# An antibody Fv at the loops of a bacterial cupin

A tyrosine stood out among the surface loops of this bacterial cupin type-2 domain-containing protein, offering an antibody both an aromatic face and a polar hydroxyl.

Target sequence: MRGDREEAQAFEWGGIKWLMGKALDGGAAQTFGVVFIATGCKNPRHYHPNCEELLYVLSGTCEHSLGEETFQLGPGDLIRVPQGALHNAVNTGWEPLRAVISFSSGDRQTVFVE

Starting Fv: VH: QVQLQESGPGLVKPSETLSLTCTVSGFSINTGMWHWVRQAPGKGLEWLGVIFSMESTNYNTPFTSRLTISVDTSKNQFSLKLSSVTAADTAVYYCAREDAEEGQHWGQGTLVTVSS VL: EIVLTQSPDFQSVTPKEKVTITCRASQSVDKLLHWYQQKPDQSPKLLIKHAKKLESGIPSRFSGSGSGTDFTLTINSLEAEDAATYYCQQFYLGIYTFGQGTKLEIK

Structure prediction before any mutation:
């Protein structure tokens, strides 16, 4: 899969470029992509009822919530989001946040809380 | 109009497998989250499990060894199988759709009695 | 593993009074909690989602509050049709559980 040829799923806060998952390959056991969060933006609080997530920061910085806790993340940092845990990321930096996101199911489900 | 309707045998013998089907109209089974919930007579609600659009599942912990939820997309249906039943599995069984934007839709429920 | 304990189990109430039902979780569920109403011989009906968001078509006399471990369903100015059993439901970590229920009857 060539990442530079995949269109990103666009949101008001940024976007996600999906590189693998059951929507792309029915045999996929994992979901994988790259997320962008624009400066001054955040993605909505949400959870994944059927998979855990790994988020690895490529560039930029963010404040990442996990339940009622928050964590400061920069390039090279990783956070594990347990299955079903409420979370989001706020871009606290001066440049776009780019991160790898990986999920333990090819059928990644997302429920937005707000 | 969205409608969910449970169907299956109302009487199941102990040690056998309880089998129910939820037929869905008005929505594609390919969207939303699809639940089974039960309620023993005179008791509270008990969540059994959920199946998602590409067939991944979450089961309530006591049922992980006995419960299977599956989807038949060609018939727009999802199903419940609960193995090795006892009288404790006598209940009204509900199917339900959950969607963050479109809300919830519930079947009317079907009573399944486990008795010899 | 997350247990929801509702209080009270049963309450006899007078029309037009304010009614409060509580739900306490054994660990934080953030705001991942719903409230349901169930009348005899009917399927459950969603009232409040995500602790405090009123579901479409539900009367404004119903409201929800709380986060973490302590949640409240409030009925302002109870009406006779509100006689029912009320359940809280959590779905933190992708496993759903219900409270034991609170039955309201009209005096």
């Amino acid at each position: 899969m060539r990442g530079d040829r995949e269109e990103a799923q666009a949101f008001e806060w940024g976007g996600i470029k999906w590189l693998m998952g059951k929507a792309l390959d029915g045999g996929a056991a994992q979901t994988f992509g790259v997320v962008f969060i624009a400066t001054g933006c955040k993605n909505p609080r949400h959870y994944h009822p059927n998979c855990e997530e790994l988020l690895y920061v490529l560039s930029g910085t963010c404040e990442h919530s996990l339940g009622e806790e928050t964590f400061q993340l920069g390039p090279g940092d990783l956070i594990r989001v347990p299955q079903g845990a409420l979370h989001n990321a706020v871009n606290t930096g001066w440049e776009p946040l780019r991160a790898v996101i990986s999920f333990s199911s090819g059928d990644r489900q997302t429920v937005f809380v707000e | 109009q969205v409608q969910l309707q449970e169907s299956g045998p109302g009487l199941v013998k102990p040690s056998e497998t309880l089998s129910l089907t939820c037929t869905v109209s008005g929505f594609s089974i390919n969207t939303g989250m699809w639940h089974w919930v039960r309620q023993a007579p005179g008791k509270g609600l008990e969540w059994l499990g959920v199946i998602f659009s590409m067939e991944s599942t979450n089961y309530n912990t006591p049922f992980t060894s006995r419960l299977t939820i599956s989807v038949d997309t060609s018939k727009n249906q999802f199903s419940l199988k609960l193995s090795s039943v006892t009288a404790a599995d006598t209940a009204v069984y509900y199917c339900a759709r959950e969607d963050a934007e479109e809300g919830q839709h519930w079947g009317q429920g079907t009573l399944v009695t486990v008795s010899s | 593993e997350i247990v929801l304990t509702q209080s009270p189990d049963f309450q006899s109430v007078t029309p037009k009074e304010k009614v409060t039902i509580t739900c306490r979780a054994s660990q934080s569920v953030d705001k991942l909690l719903h409230w349901y109403q169930q009348k005899p011989d009917q399927s459950p009906k969603l009232l409040i989602k995500h602790a405090k968001k009123l579901e479409s078509g539900i009367p404004s006399r119903f409201s929800g509050s709380g986060s973490g471990t302590d949640f409240t369903l409030t009925i302002n100015s109870l009406e006779a049709e509100d006689a029912a059993t009320y359940y809280c439901q959590q779905f933190y970590l992708g496993i759903y559980t219900f409270g034991q229920g609170t039955k309201l009857e009209i005096k």

All structures and binding outcomes here were computed by a prediction model, and none was measured in an assay. Numbering is sequential along each chain, with antibody residues marked heavy or light.

At the start, light Leu32 and Phe91 lay against that tyrosine, target Tyr47, while other light-chain residues reached target Glu68, Leu86 and Val113. Heavy CDR-H2 met target Pro49, Asn50, Asp107 and Gln109. Each mutant was compared with the parent sequence, meaning the best design up to that point.

## Around target Tyr47 and Val113

When leucine replaced heavy Met33, aspartate light His50 and valine light Leu93, predicted binding declined steeply. The original residues had rested on target Val111, Val113 and Ala85, respectively. The mutant could not be placed reliably, so lost hydrophobic contact was only a possible cause.

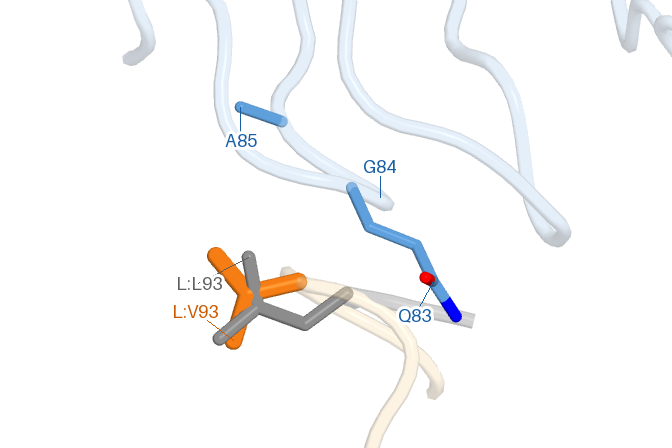
Valine (orange) in place of light Leu93 (gray), with target Gln83, Gly84 and Ala85 in blue. Dashes in these pictures mark polar contacts in a single prediction; the discussion ignores those that don't recur across predictions.

Tyrosine in place of heavy Glu55, isoleucine in place of light Lys31 and asparagine in place of light Phe91 appeared beneficial to predicted binding, and this mutant became the parent sequence. Heavy Glu55 had only grazed target Asp107, whereas the tyrosine hydrogen-bonded to it through its backbone. Light Ile31 kept target Val113 and added Leu86, and light Asn91 exchanged ring packing for a hydrogen bond to target Tyr47. Less acid-to-acid repulsion, fuller aliphatic contact or the new bonds could each have contributed.

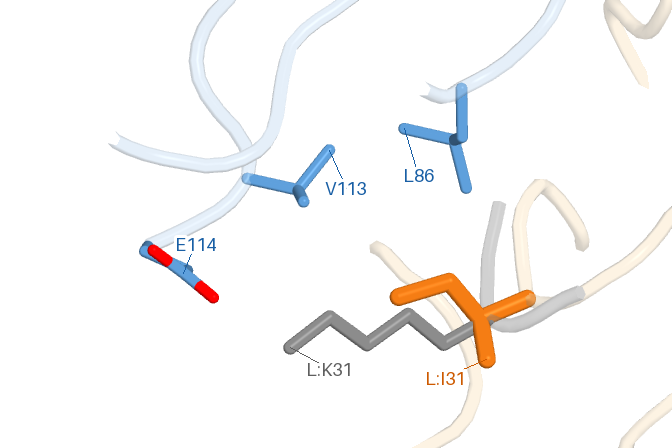
Isoleucine in place of light Lys31, with target Leu86, Val113 and Glu114.

The modelled interaction of the mutant with asparagine for heavy Phe52 and aspartate for light His50 kept roughly the strength of the parent sequence, which was retained. Heavy Asn52 bonded to the backbone of target Asn50, where the ring had covered Pro49, Asn50 and Gln109. Light Asp50 still touched target Val113. The pose shifted, with heavy CDR-H1 gaining contacts as CDR-H2 lost some, perhaps an even trade.

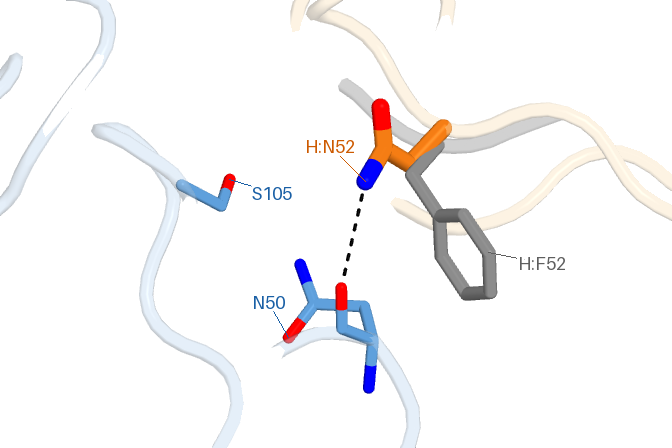
Asparagine in place of heavy Phe52 near target Asn50 and Ser105, with the old binder laid onto the new pose.

I'd call aspartate in place of light Leu32, with serine in place of light Leu93, a loser by a wide margin in predicted binding. Light Leu32 had leaned on target Tyr47 and Leu86, while light Leu93 only skimmed target Gln83 to Ala85 in this parent. No trustworthy pose emerged, though a carboxylate would plausibly be costly against that nonpolar patch.

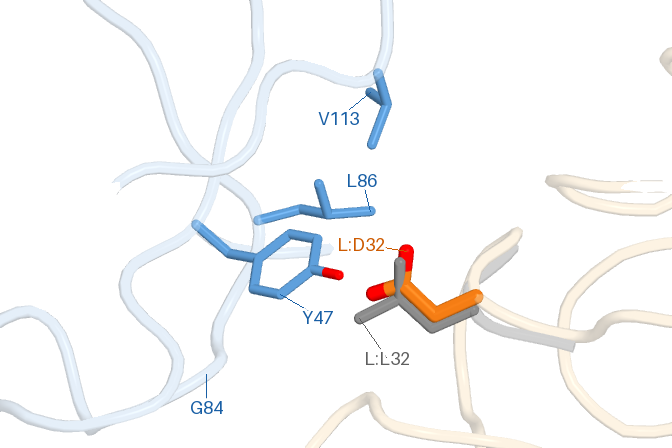
Aspartate in place of light Leu32, laid onto the earlier pose, with target Tyr47, Gly84, Leu86 and Val113.

## The target's Leu86 patch and Asp107 loop

Once we introduced asparagine for heavy Met54 and valine for light Asp30, we saw tighter predicted binding, and both were carried forward. Heavy Asn54 gave up the methionine's contacts with target Lys22, Ala23 and Asp107 for a hydrogen bond to the backbone of target Ser104. Light Val30 lost a salt bridge to target Arg45 but sat against Glu68 and Leu86, neighbours that may suit an uncharged residue. Meanwhile, hydrogen bonding to target Asp107 and Gln109 moved from heavy Ser53 and Tyr55 to heavy Thr31 and Gly32.

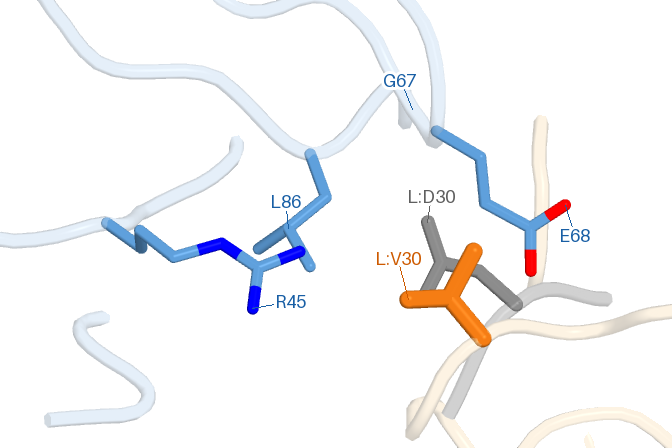
Valine in place of light Asp30, with target Arg45, Gly67, Glu68 and Leu86.

With histidine for heavy Phe52, leucine for heavy Ala100 and methionine for light His50, computed binding fell sharply. Heavy His52 kept target Asn50 but lost Gln83, and light Met50 kept target Val113 but lost a hydrogen bond to Tyr47. Heavy Leu100 pressed against target Gln109 and Val111 without alanine's backbone bond to Gln109. The bonds from heavy Thr31 and Gly32 also went, suggesting that added bulk could not repay the polar losses.

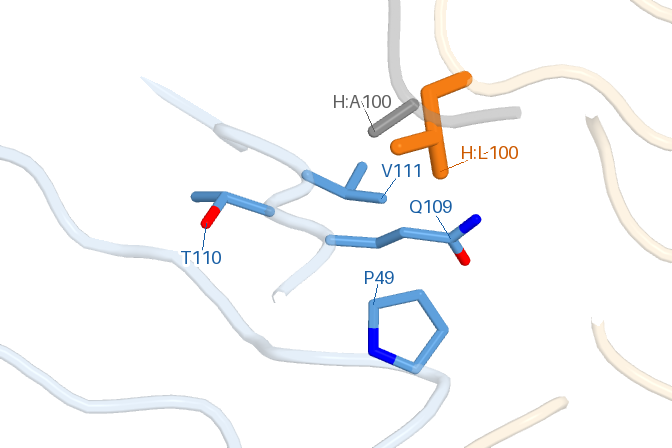
Leucine in place of heavy Ala100, with target Pro49, Gln109, Thr110 and Val111.

When proline replaced heavy Ala100 and leucine replaced light Tyr92, predicted binding declined greatly. Proline, which has no amide hydrogen, lay along target Gln109 to Val111 without the backbone bond, and heavy Thr31 and Gly32 again lost theirs. Light position 92 made only glancing contact before and after, so I suspected the disturbed heavy-chain network.

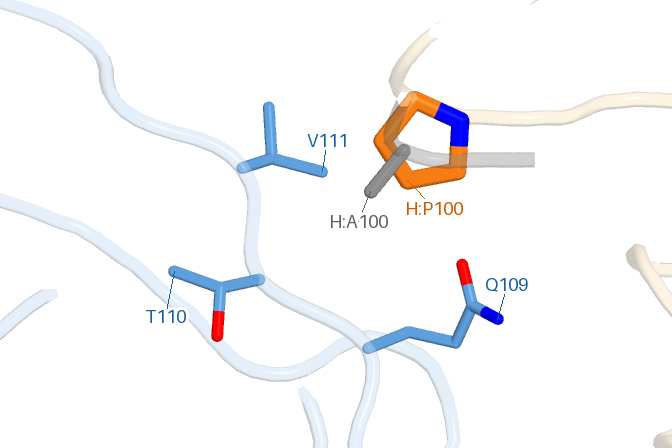
Proline in place of heavy Ala100, with target Gln109, Thr110 and Val111.

## The first loop of each antibody chain

Arginine in place of light Ser28, with tryptophan in place of both light Val30 and Ile31, appeared severely detrimental to modelled binding. The serine had hydrogen-bonded to target Glu68, and the aliphatic pair had covered target Glu68, Leu86 and Val113. Crowding seemed likely, but there was no dependable complex to inspect.

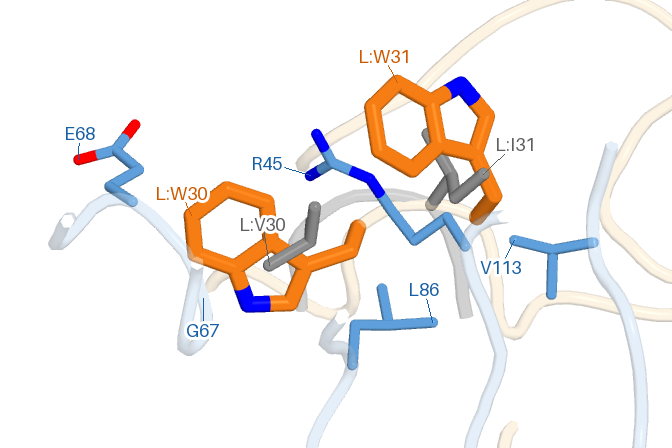
Tryptophans in place of light Val30 and Ile31, with target Arg45, Glu68, Leu86 and Val113.

The predicted interaction with serine in place of both heavy Asn30 and Thr31 kept about the same strength, and the parent sequence stayed. A backbone bond to target Lys22 and the threonine's bonds to target Asp107 and Gln109 gave way to faint contact. Losing the heavy Thr31 bonds therefore seemed insufficient to explain the earlier declines.

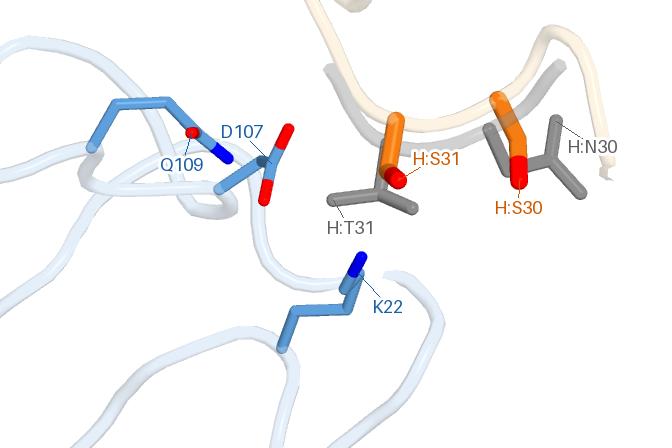
Serines in place of heavy Asn30 and Thr31, with target Lys22, Asp107 and Gln109.

I'd call histidine for light Val30, with isoleucine for light His50, a loser for predicted binding. Light His30 added target Gly67 to the valine's contacts, but light Ser28 lost its bond to target Glu68. Light Ile50 held target Val113 while releasing Tyr47. Those losses may have outweighed the extra coverage and a new bond from light Lys53 to the backbone of target Phe112.

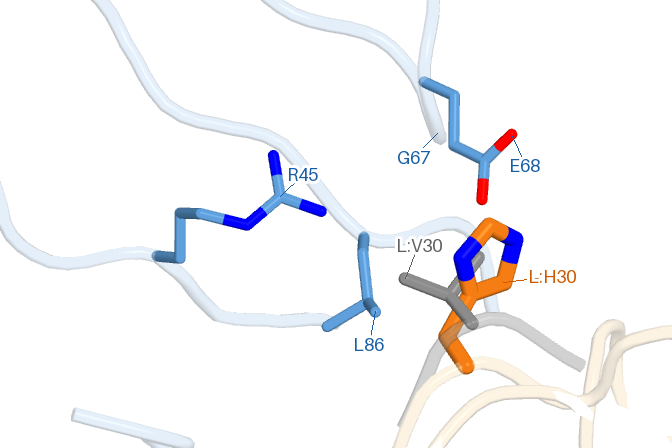
Histidine in place of light Val30, with target Arg45, Gly67, Glu68 and Leu86.

## The third loops and their neighbours

On introducing serine for heavy Asp99 and leucine for light Tyr92, we saw looser computed binding. The serine did not sustain aspartate's hydrogen bond to target Gln109. The leucine brushed only target Gly84, where tyrosine had also brushed Gly67 and Leu86, and light Leu32 slipped off target Leu86. Either substitution could have been responsible.

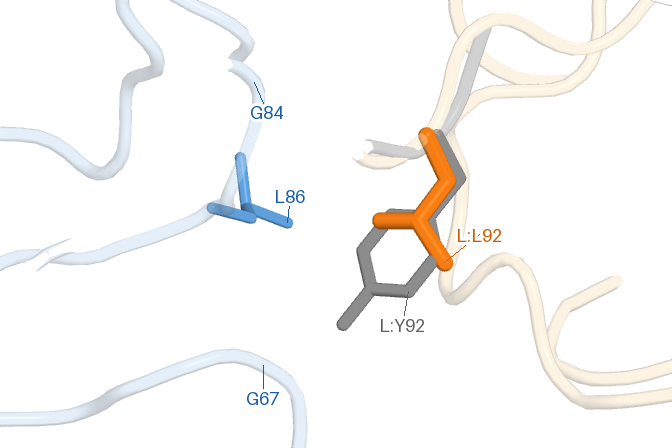
Leucine in place of light Tyr92, with target Gly67, Gly84 and Leu86.

With tryptophan for heavy Asn30, methionine for light His34 and asparagine for light Leu93, predicted binding fell. Heavy Trp30 preserved the backbone bond to target Lys22, and light Met34 remained marginal to target Tyr47. Light Asn93, however, lost the main-chain bond to target Gly84 and the close fit against Ala85, suggesting that leucine helped seat this loop.

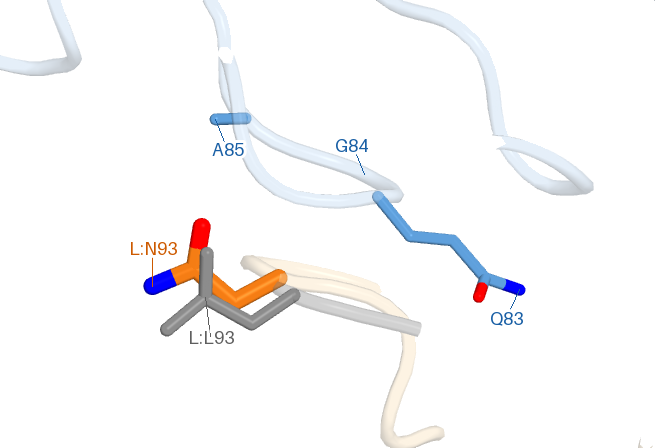
Asparagine in place of light Leu93, with target Gln83, Gly84 and Ala85.

When arginine replaced heavy Phe52, glutamine heavy Ala100 and tyrosine light Leu32, modelled binding declined drastically. The old residues had engaged target Asn50 and Gln83, Gln109 and Thr110, and Tyr47 and Leu86, respectively. Longer side chains may not have fitted, but the pose was too uncertain to say.

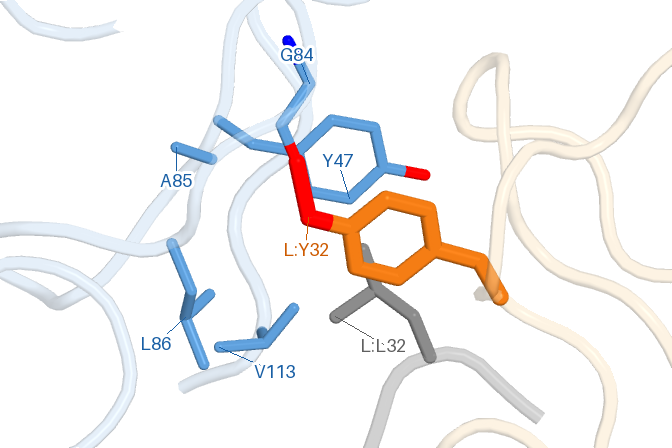
Tyrosine in place of light Leu32, with target Tyr47, Gly84, Ala85, Leu86 and Val113.

## Target Glu68 and Asn50

Histidine in place of light Ser28, with isoleucine in place of light His34, appeared detrimental to predicted binding. Light His28 kept the bond to target Glu68 and added packing there. Light Ile34 lost a faint touch on target Tyr47, while light His50 left that tyrosine and light Leu32 left target Leu86. I inferred that light His34 might support its neighbours.

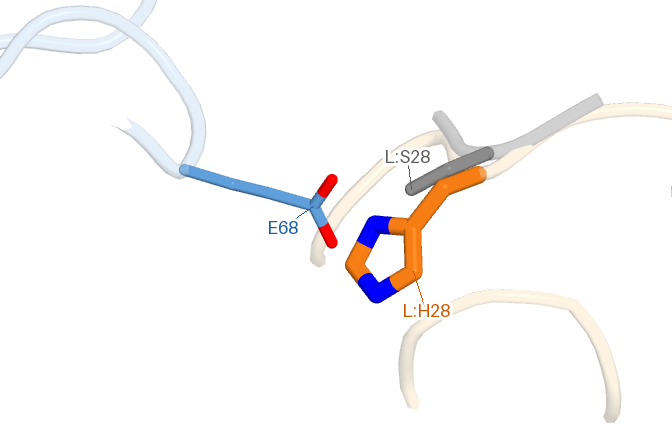
Histidine in place of light Ser28, with target Glu68.

The modelled interaction with tyrosine for heavy Phe52 and aspartate for heavy Asn54 gained greatly in strength, and both were kept. Heavy Tyr52 left target Gln83, lay over Pro49 and Asn50, and hydrogen-bonded to the Pro49 backbone. Heavy Asp54 traded the target Ser104 backbone for bonds to Asn50 and Ser105. Heavy Gly32 and Ser53 took up target Gln109 as heavy Thr31 let go. The hydroxyl and carboxylate probably suited these polar loops, although neither was tested alone.

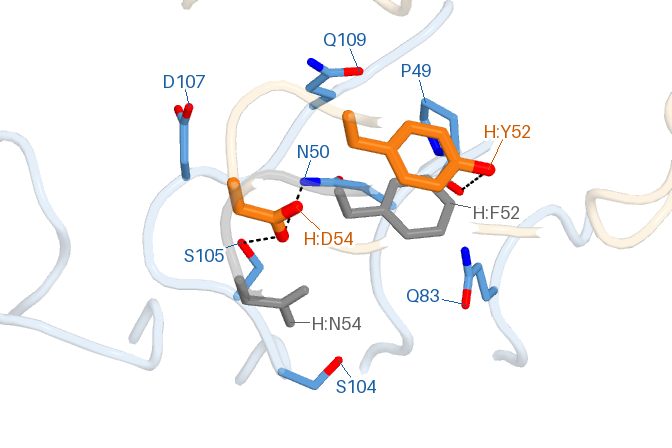
Tyrosine in place of heavy Phe52 and aspartate in place of heavy Asn54, with target Pro49, Asn50, Ser104, Ser105 and Gln109.

## The whole interface

That mutant was the best overall, with a confidently modelled interface and far better predicted binding than the start. It carried heavy Tyr52, Asp54 and Tyr55, and light Val30, Ile31 and Asn91.

Final Fv: VH: QVQLQESGPGLVKPSETLSLTCTVSGFSINTGMWHWVRQAPGKGLEWLGVIYSDYSTNYNTPFTSRLTISVDTSKNQFSLKLSSVTAADTAVYYCAREDAEEGQHWGQGTLVTVSS VL: EIVLTQSPDFQSVTPKEKVTITCRASQSVVILLHWYQQKPDQSPKLLIKHAKKLESGIPSRFSGSGSGTDFTLTINSLEAEDAATYYCQQNYLGIYTFGQGTKLEIK

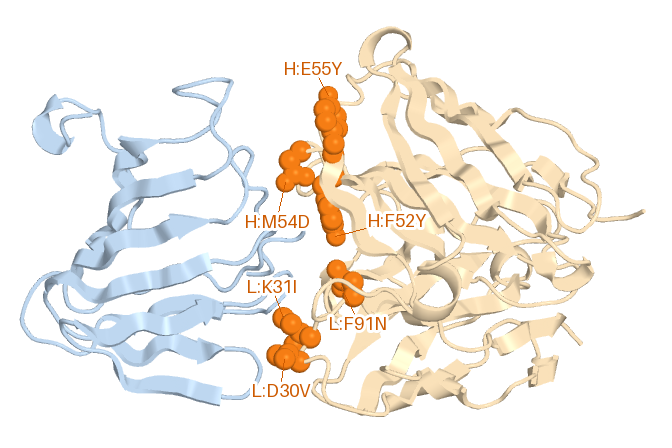
The final complex, with the target pale blue, the binder pale orange and side chains that differ from the start as orange spheres.

On the heavy chain, the predictions favored a hydroxyl-bearing ring at 52 with a short acid at 54, facing target Pro49, Asn50 and Ser105. Small heavy residues at 32, 53 and 100 followed the target's Asp107 to Val111 stretch.

On the light chain, they favored modest aliphatic residues at 30 to 32 over target Leu86, Val113 and Tyr47, hydrogen-bonding partners at 28 and 91 for target Glu68 and Tyr47, and leucine at 93 beside target Gly84 and Ala85.

Because substitutions always came in groups, the warnings were tentative. The predictions argued against enlarging heavy Ala100, shortening heavy Asp99, crowding CDR-L1 with large rings, charging light position 32, or replacing light His34, Tyr92 or Leu93.